The target is acylphosphatase.

Target sequence: MQLYVLITGRVQGVGFRNFTQLNAKQLGINGYAKNLPNGKVEVVAEGDKSQLDALIALLKEGPRYARVDALEIDERPFTGDYETFGVRY

Starting minibinder sequence: QVTFTADDDDGDGDDNRITIIDDPDRKQIIIIFPDGRRIILIAPHLEALFRYLRQSRDPRLRRAGRLLLRYFRRHHPREYRRYRHYFQ

Folding the sequences together gives this model.
Amino acid sequence: MQLYVLITGRVQGVGFRNFTQLNAKQLGINGYAKNLPNGKVEVVAEGDKSQLDALIALLKEGPRYARVDALEIDERPFTGDYETFGVRY
Amino acid sequence: QVTFTADDDDGDGDDNRITIIDDPDRKQIIIIFPDGRRIILIAPHLEALFRYLRQSRDPRLRRAGRLLLRYFRRHHPREYRRYRHYFQ
Repeated sequence: MQLYVLITGRVQGVGFRNFTQLNAKQLGINGYAKNLPNGKVEVVAEGDKSQLDALIALLKEGPRYARVDALEIDERPFTGDYETFGVRY
Repeated sequence: QVTFTADDDDGDGDDNRITIIDDPDRKQIIIIFPDGRRIILIAPHLEALFRYLRQSRDPRLRRAGRLLLRYFRRHHPREYRRYRHYFQ
């Protein structure tokens, strides 16, 4: 299963992408986190449903100085295109 | 936790249905579209929720805002009067 997630709030400049990468790697989730020009953070995550549900719970909280207002989540087919979890620019 | 399903009666039938789950225990509201896309609003203050939906460039989110306002008008008329100006 793949999730495409858009995160709205005060989520850039607060270590959100690194927070996401750390937790995704610990959960065995592959994909990436990327800052978008509109101020949102984009997350693509591939893994099992239980792993992805755990990541979503962590994204709702975010790192200490983040304020997460909304998560937009789109379920997509598993691709197998990711071998790790990266930070993209 | 309160769950309701709404449509806007455009005559298209059940493919326009939106499910709204109000989960105060988790401090979130979940909006589920017919195509399975979902939006989780975190620790929503109702004013912030309506502002988010009204200001969205996504017409499906603006529609969800209208349906949510209709729900509040029917079931929570005091709250409806407080927030109806976001959808004038």

All structures and changes in binding described here are computed predictions, not laboratory measurements.

The first mutant carries Y52F, in binder helix 1, where the tyrosine rests against target T8 and A70. The edit is predicted to be neutral, and the starting design remains the current lead. The phenylalanine only grazes T8, which suggests that neither the hydroxyl nor the A70 contact contributes much in this design.

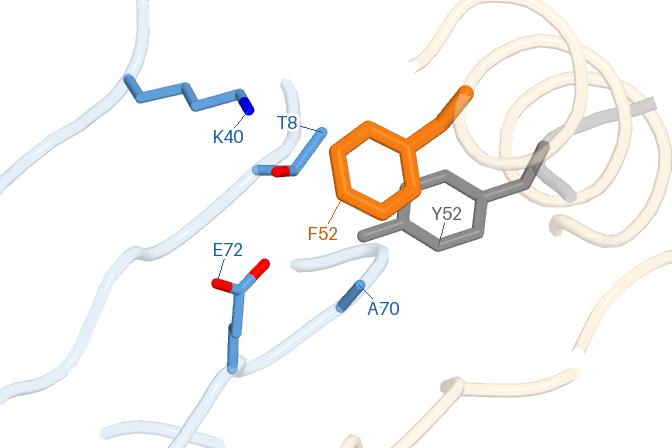
Y52F near target T8, K40, A70 and E72, with the old side chain in gray, the new one in orange and target residues in blue. Dashes in these pictures mark polar contacts in a single prediction; a bond that most other predictions lack is treated as absent in the text.

L41H replaces a leucine in binder strand 4 that lies against target A70. Computed binding goes up, and this mutant becomes the current lead. The histidine only brushes target D69 and A70, but nearby binder A43 now touches D69 and forms a backbone hydrogen bond with it. The benefit may therefore be indirect, arising from how the loop after the strand settles.

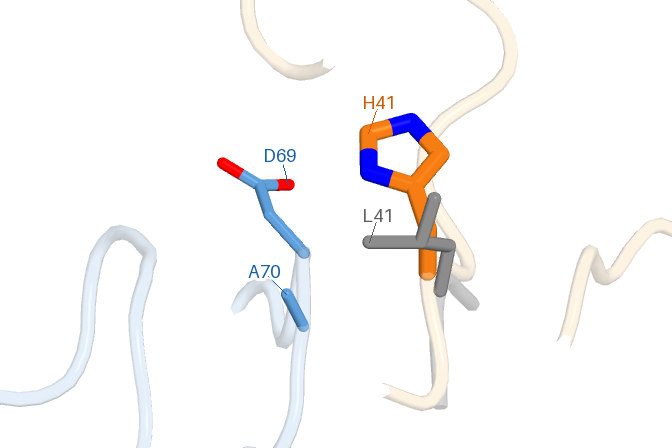
L41H beside target D69 and A70.

In R37N+R38E+I42L, the edited sites run from strand 4 into that loop. Binder R37 lightly touches target I73 and D74; R38 contacts target I73, pairs with its backbone and forms a salt bridge to E75; I42 leans on target K60 and pairs with the D69 backbone. The calculation disfavors the combination, and it is dropped. N37 reaches target D74 and the E75 backbone, L42 adds contact with target V68 and D69, and E38 keeps only its backbone bond. An acid near target E75 may be repelled, although no edit is isolated here.

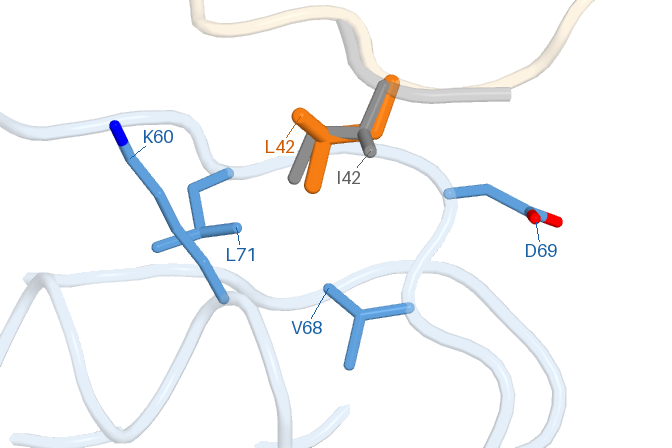
I42L among target K60, V68, D69 and L71.

I20L+R38Q changes a strand 2 residue with no stable target contact, along with the arginine that bridges to target E75. Computed binding falls sharply, so the current lead stands. Q38 still engages target I73 but loses the salt bridge. That loss, or a disturbance of the binder's fold by L20, could be responsible.

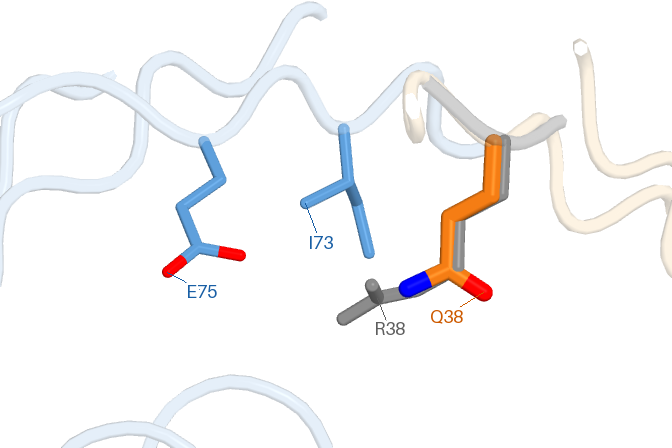
R38Q beside target I73 and E75.

R38Q+I42L edits the same arginine together with the isoleucine resting on target K60. This mutant comes out level in the prediction and is not kept. Q38 retains only the backbone bond to target I73, while L42 spreads across target K60, V68 and D69. Either the salt bridge is dispensable or the leucine offsets its loss.

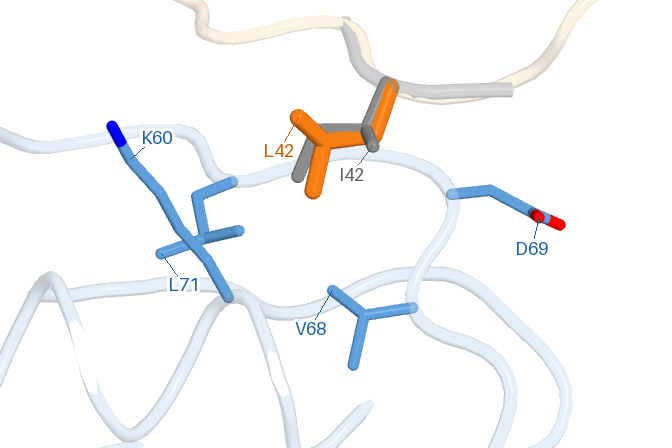
I42L with target K60, V68, D69 and L71.

H41F replaces the histidine that skims target D69 and A70. Computed binding is essentially unchanged, and the histidine stays. The phenylalanine sits against A70, while binder A43 loses its hold on D69 and binder Y52 loses a hydrogen bond to target E72. Closer nonpolar contact may compensate in this background.

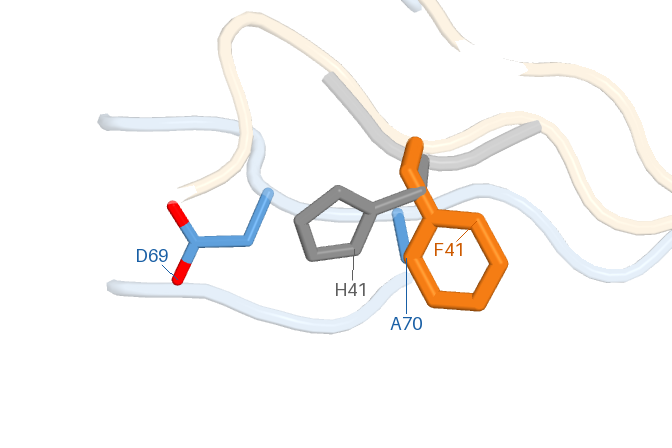
H41F next to target D69 and A70.

I30V+R38Q+A64L combines removal of the arginine that pairs with target E75 and edits in strand 3 and helix 2, at sites lacking steady target contact. The mutant is predicted to be strongly deleterious and is discarded. Q38 keeps its backbone bond to target I73, but binder A43 no longer nestles against target D69, and the bond from binder Y52 to target E72 disappears. Altered packing within the binder may have shifted the interface.

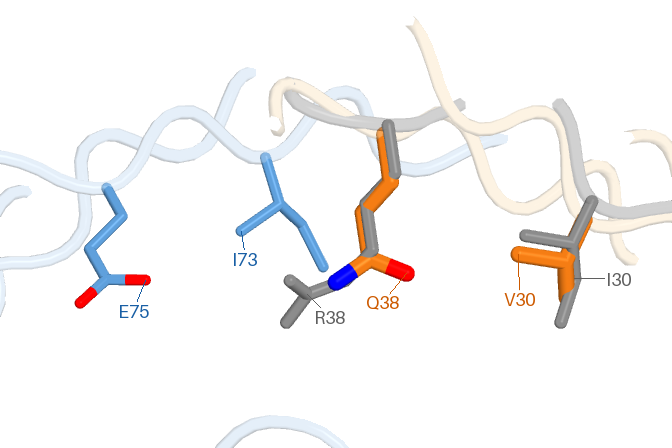
R38Q and I30V, with target I73 and E75.

R38M+I39P+Y52N alters the arginine at target I73 and E75, plus binder I39 and Y52, which both touch target E72, the tyrosine also through a hydrogen bond. It comes out far behind in the prediction and is set aside. No reliable bound arrangement emerges, so new contacts cannot be assigned. Proline lacks an amide hydrogen and often distorts strands, making it a plausible but unproven cause.

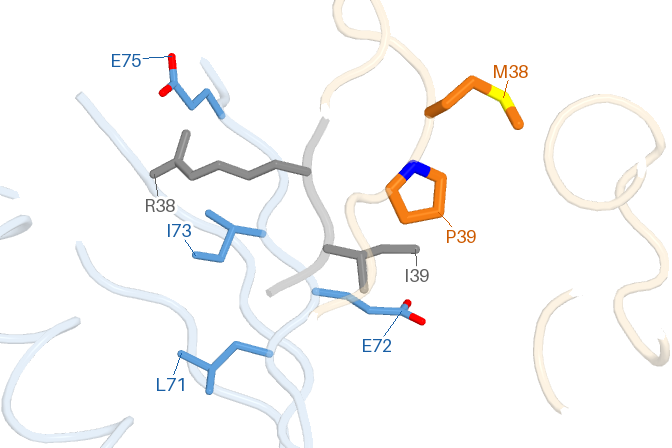
R38M and I39P, overlaid on the earlier design's pose, near target L71, E72, I73 and E75.

R38Q+L46Y+E47D again replaces the arginine bridging to target E75, now with edits where the loop meets helix 1, at residues with no persistent target contact. The calculation favors this mutant, and all three edits enter the current lead. Q38 makes only the backbone bond to target I73, and neither Y46 nor D47 engages the target steadily. The contacts do not explain the gain, but it evidently does not require the salt bridge.

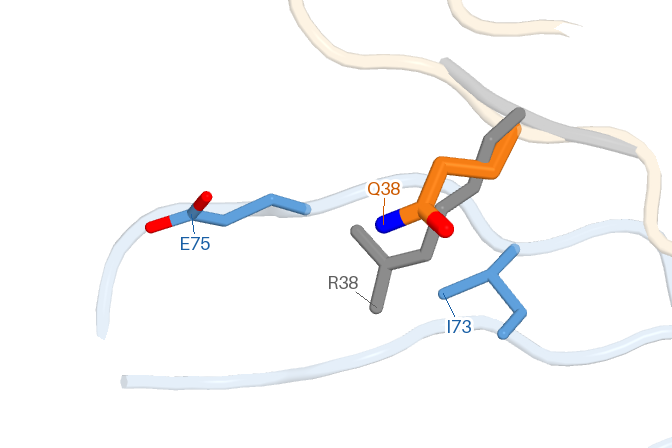
R38Q alongside target I73 and E75.

I40Y+H41R+A43H changes the end of strand 4 and the adjoining loop. Binder I40 touches target K60 and pairs with the L71 backbone, H41 grazes target D69 and A70, and A43 holds target D69. Computed binding goes down steeply, and the current lead is retained. The mutant cannot be placed with confidence, perhaps because larger side chains crowd a stretch where the backbones must approach closely.

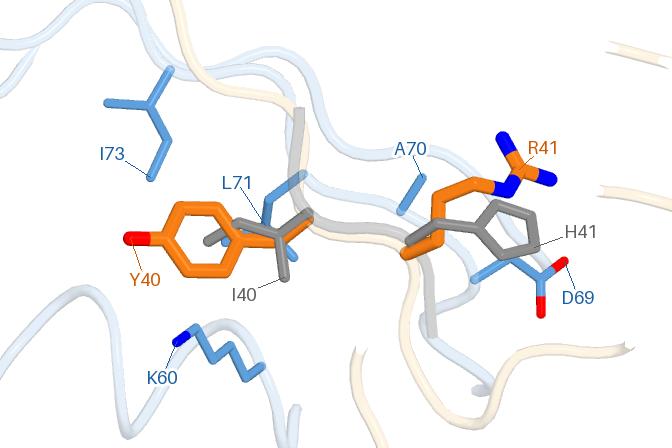
I40Y and H41R, with target K60, D69, A70, L71 and I73.

I42E puts an acid in place of the isoleucine that contacts target K60 and bonds to the D69 backbone. The edit is strongly disfavored by the calculation and is not adopted. No dependable complex is predicted. Although a lysine is nearby, the site probably calls for nonpolar contact with its hydrocarbon stem, and target D69 may also repel the glutamate.

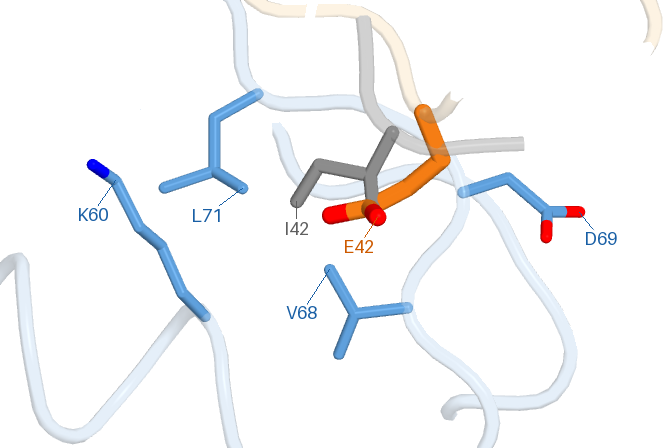
I42E, superimposed on the earlier design's pose, among target K60, V68, D69 and L71.

R37Y+I42L replaces an arginine that only skims target E72, I73 and D74, and the isoleucine against target K60. The pair is predicted to be beneficial and joins the current lead. Y37 lies against target E72 and hydrogen bonds to it, while L42 covers target K60, V68 and D69 with its backbone bond intact. Binder Y52 gains close contact with E72 as binder I39 loses it. Since earlier mutants containing I42L bring no gain, the tyrosine may matter, but neither edit is tested alone.

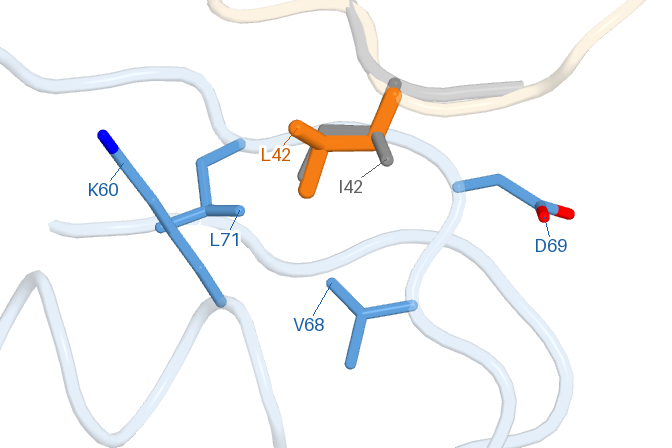
I42L surrounded by target K60, V68, D69 and L71.

L42K exchanges the leucine spanning target K60, V68 and D69 for a lysine. Computed binding drops markedly, so the leucine stays. K42 hydrogen bonds to the K60 backbone and still holds D69, but gives up packing against K60 and V68. Binder A43 releases D69 and binder Y52 loosens from target E72, although binder Y37 gains target I73. A new polar bond apparently cannot replace the nonpolar fit.

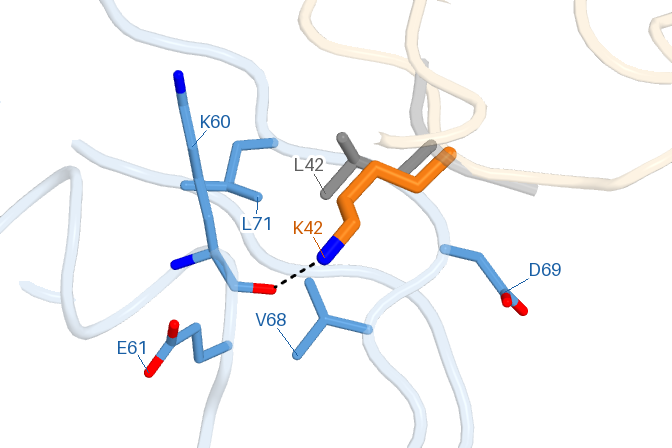
L42K with target K60, E61, V68, D69 and L71.

I40M+L42R+A43H edits the binder residues that together contact target K60, V68 and D69 and pair with the D69 and L71 backbones. The prediction puts this mutant far behind, and it is dropped. Its position on the target is uncertain. The result fits the other charged substitutions at position 42, though M40 and H43 may contribute.

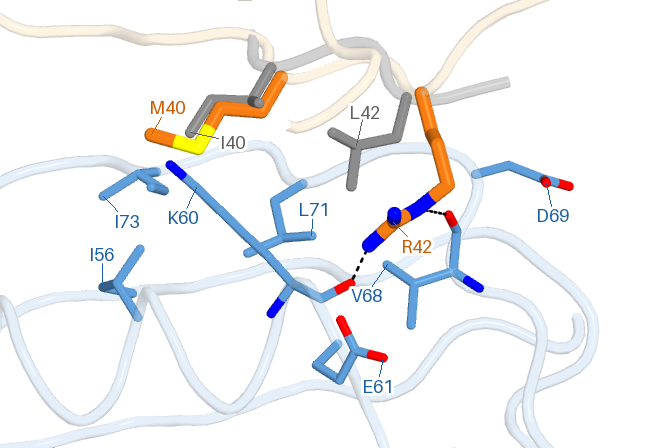
I40M and L42R near target I56, K60, E61, V68, D69, L71 and I73.

H41F is now made in the current lead, where the histidine still touches target D69 and A70 only lightly. Here it is predicted to be strongly deleterious, and it is rejected. F41 again rests on A70 and binder A43 again loses D69, while binder Y37 and I40 gain contact with target I73, and binder I39 with target E72. The same edit is neutral in the earlier background, so the loop's grip on D69 may matter more now, though the contacts do not show why.

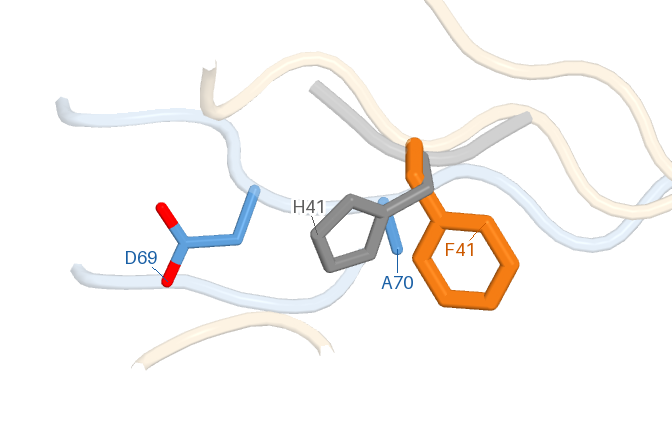
H41F beside target D69 and A70.

Q28D+L42K changes a strand 3 glutamine that hydrogen bonds to target K60, and the leucine lying across target K60, V68 and D69. Computed binding goes down by a wide margin, leaving the current lead in place. D28 forms a salt bridge with K60, and K42 forms one with target E61 while touching V68 and D69. Among other shifts, binder A43 loses D69 and binder Y37 no longer lies against target E72. The added charge pairs seem unable to make up for a poorly seated loop.

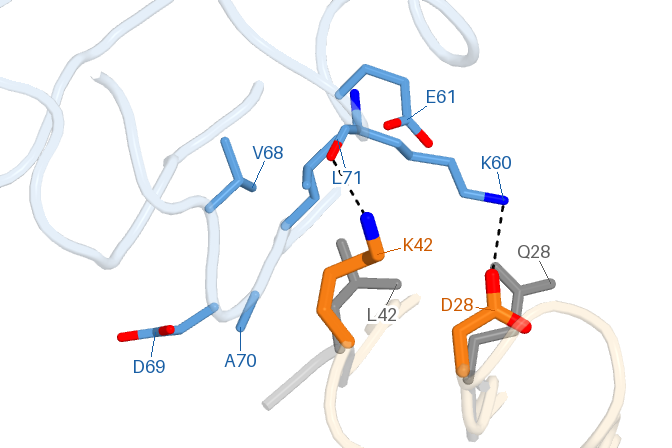
L42K and Q28D, with target K60, E61, V68, D69, A70 and L71.

The best design overall carries R37Y+R38Q+L41H+I42L+L46Y+E47D. It comes out far ahead of the starting design in the prediction, with a confidently modelled interface.

Final sequence: QVTFTADDDDGDGDDNRITIIDDPDRKQIIIIFPDGYQIIHLAPHYDALFRYLRQSRDPRLRRAGRLLLRYFRRHHPREYRRYRHYFQ

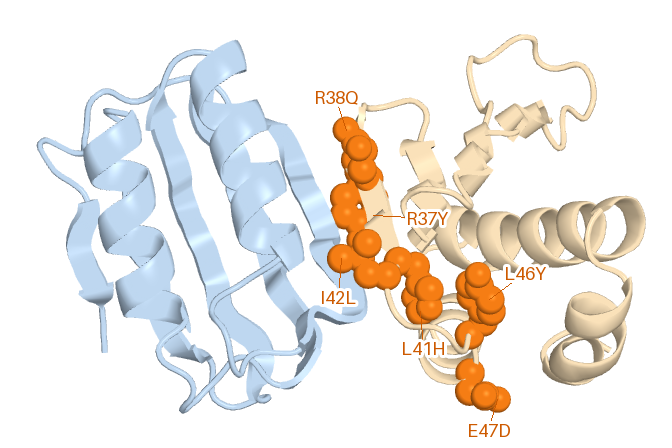
The whole final complex, with the target in pale blue, the binder in pale orange and side chains that differ from the start as orange spheres.

The predictions favor a binder that pairs with the target's strand from V68 to D74, through backbone hydrogen bonds from binder position 38 to I73, 40 to L71, and 42 and 43 to D69. Position 42 calls for a branched nonpolar side chain, leucine or isoleucine, against target K60, which binder I40 and Q28 also engage. Histidine is the preferred residue among those tried at 41, and accompanies close contact between the small binder A43 and target D69. Tyrosines at binder 37 and 52 offer both ring contact and hydrogen bonds to target E72, while position 38 can be glutamine, without a salt bridge.

The predictions argue against charge at binder position 42, even when it creates a salt bridge, and against phenylalanine at 41 in the final background. On the weaker evidence of combined edits, they also discourage proline in the pairing strand, an acid at 38, larger residues at 40 and 43, and assuming that nonpolar sites away from the interface can be changed freely.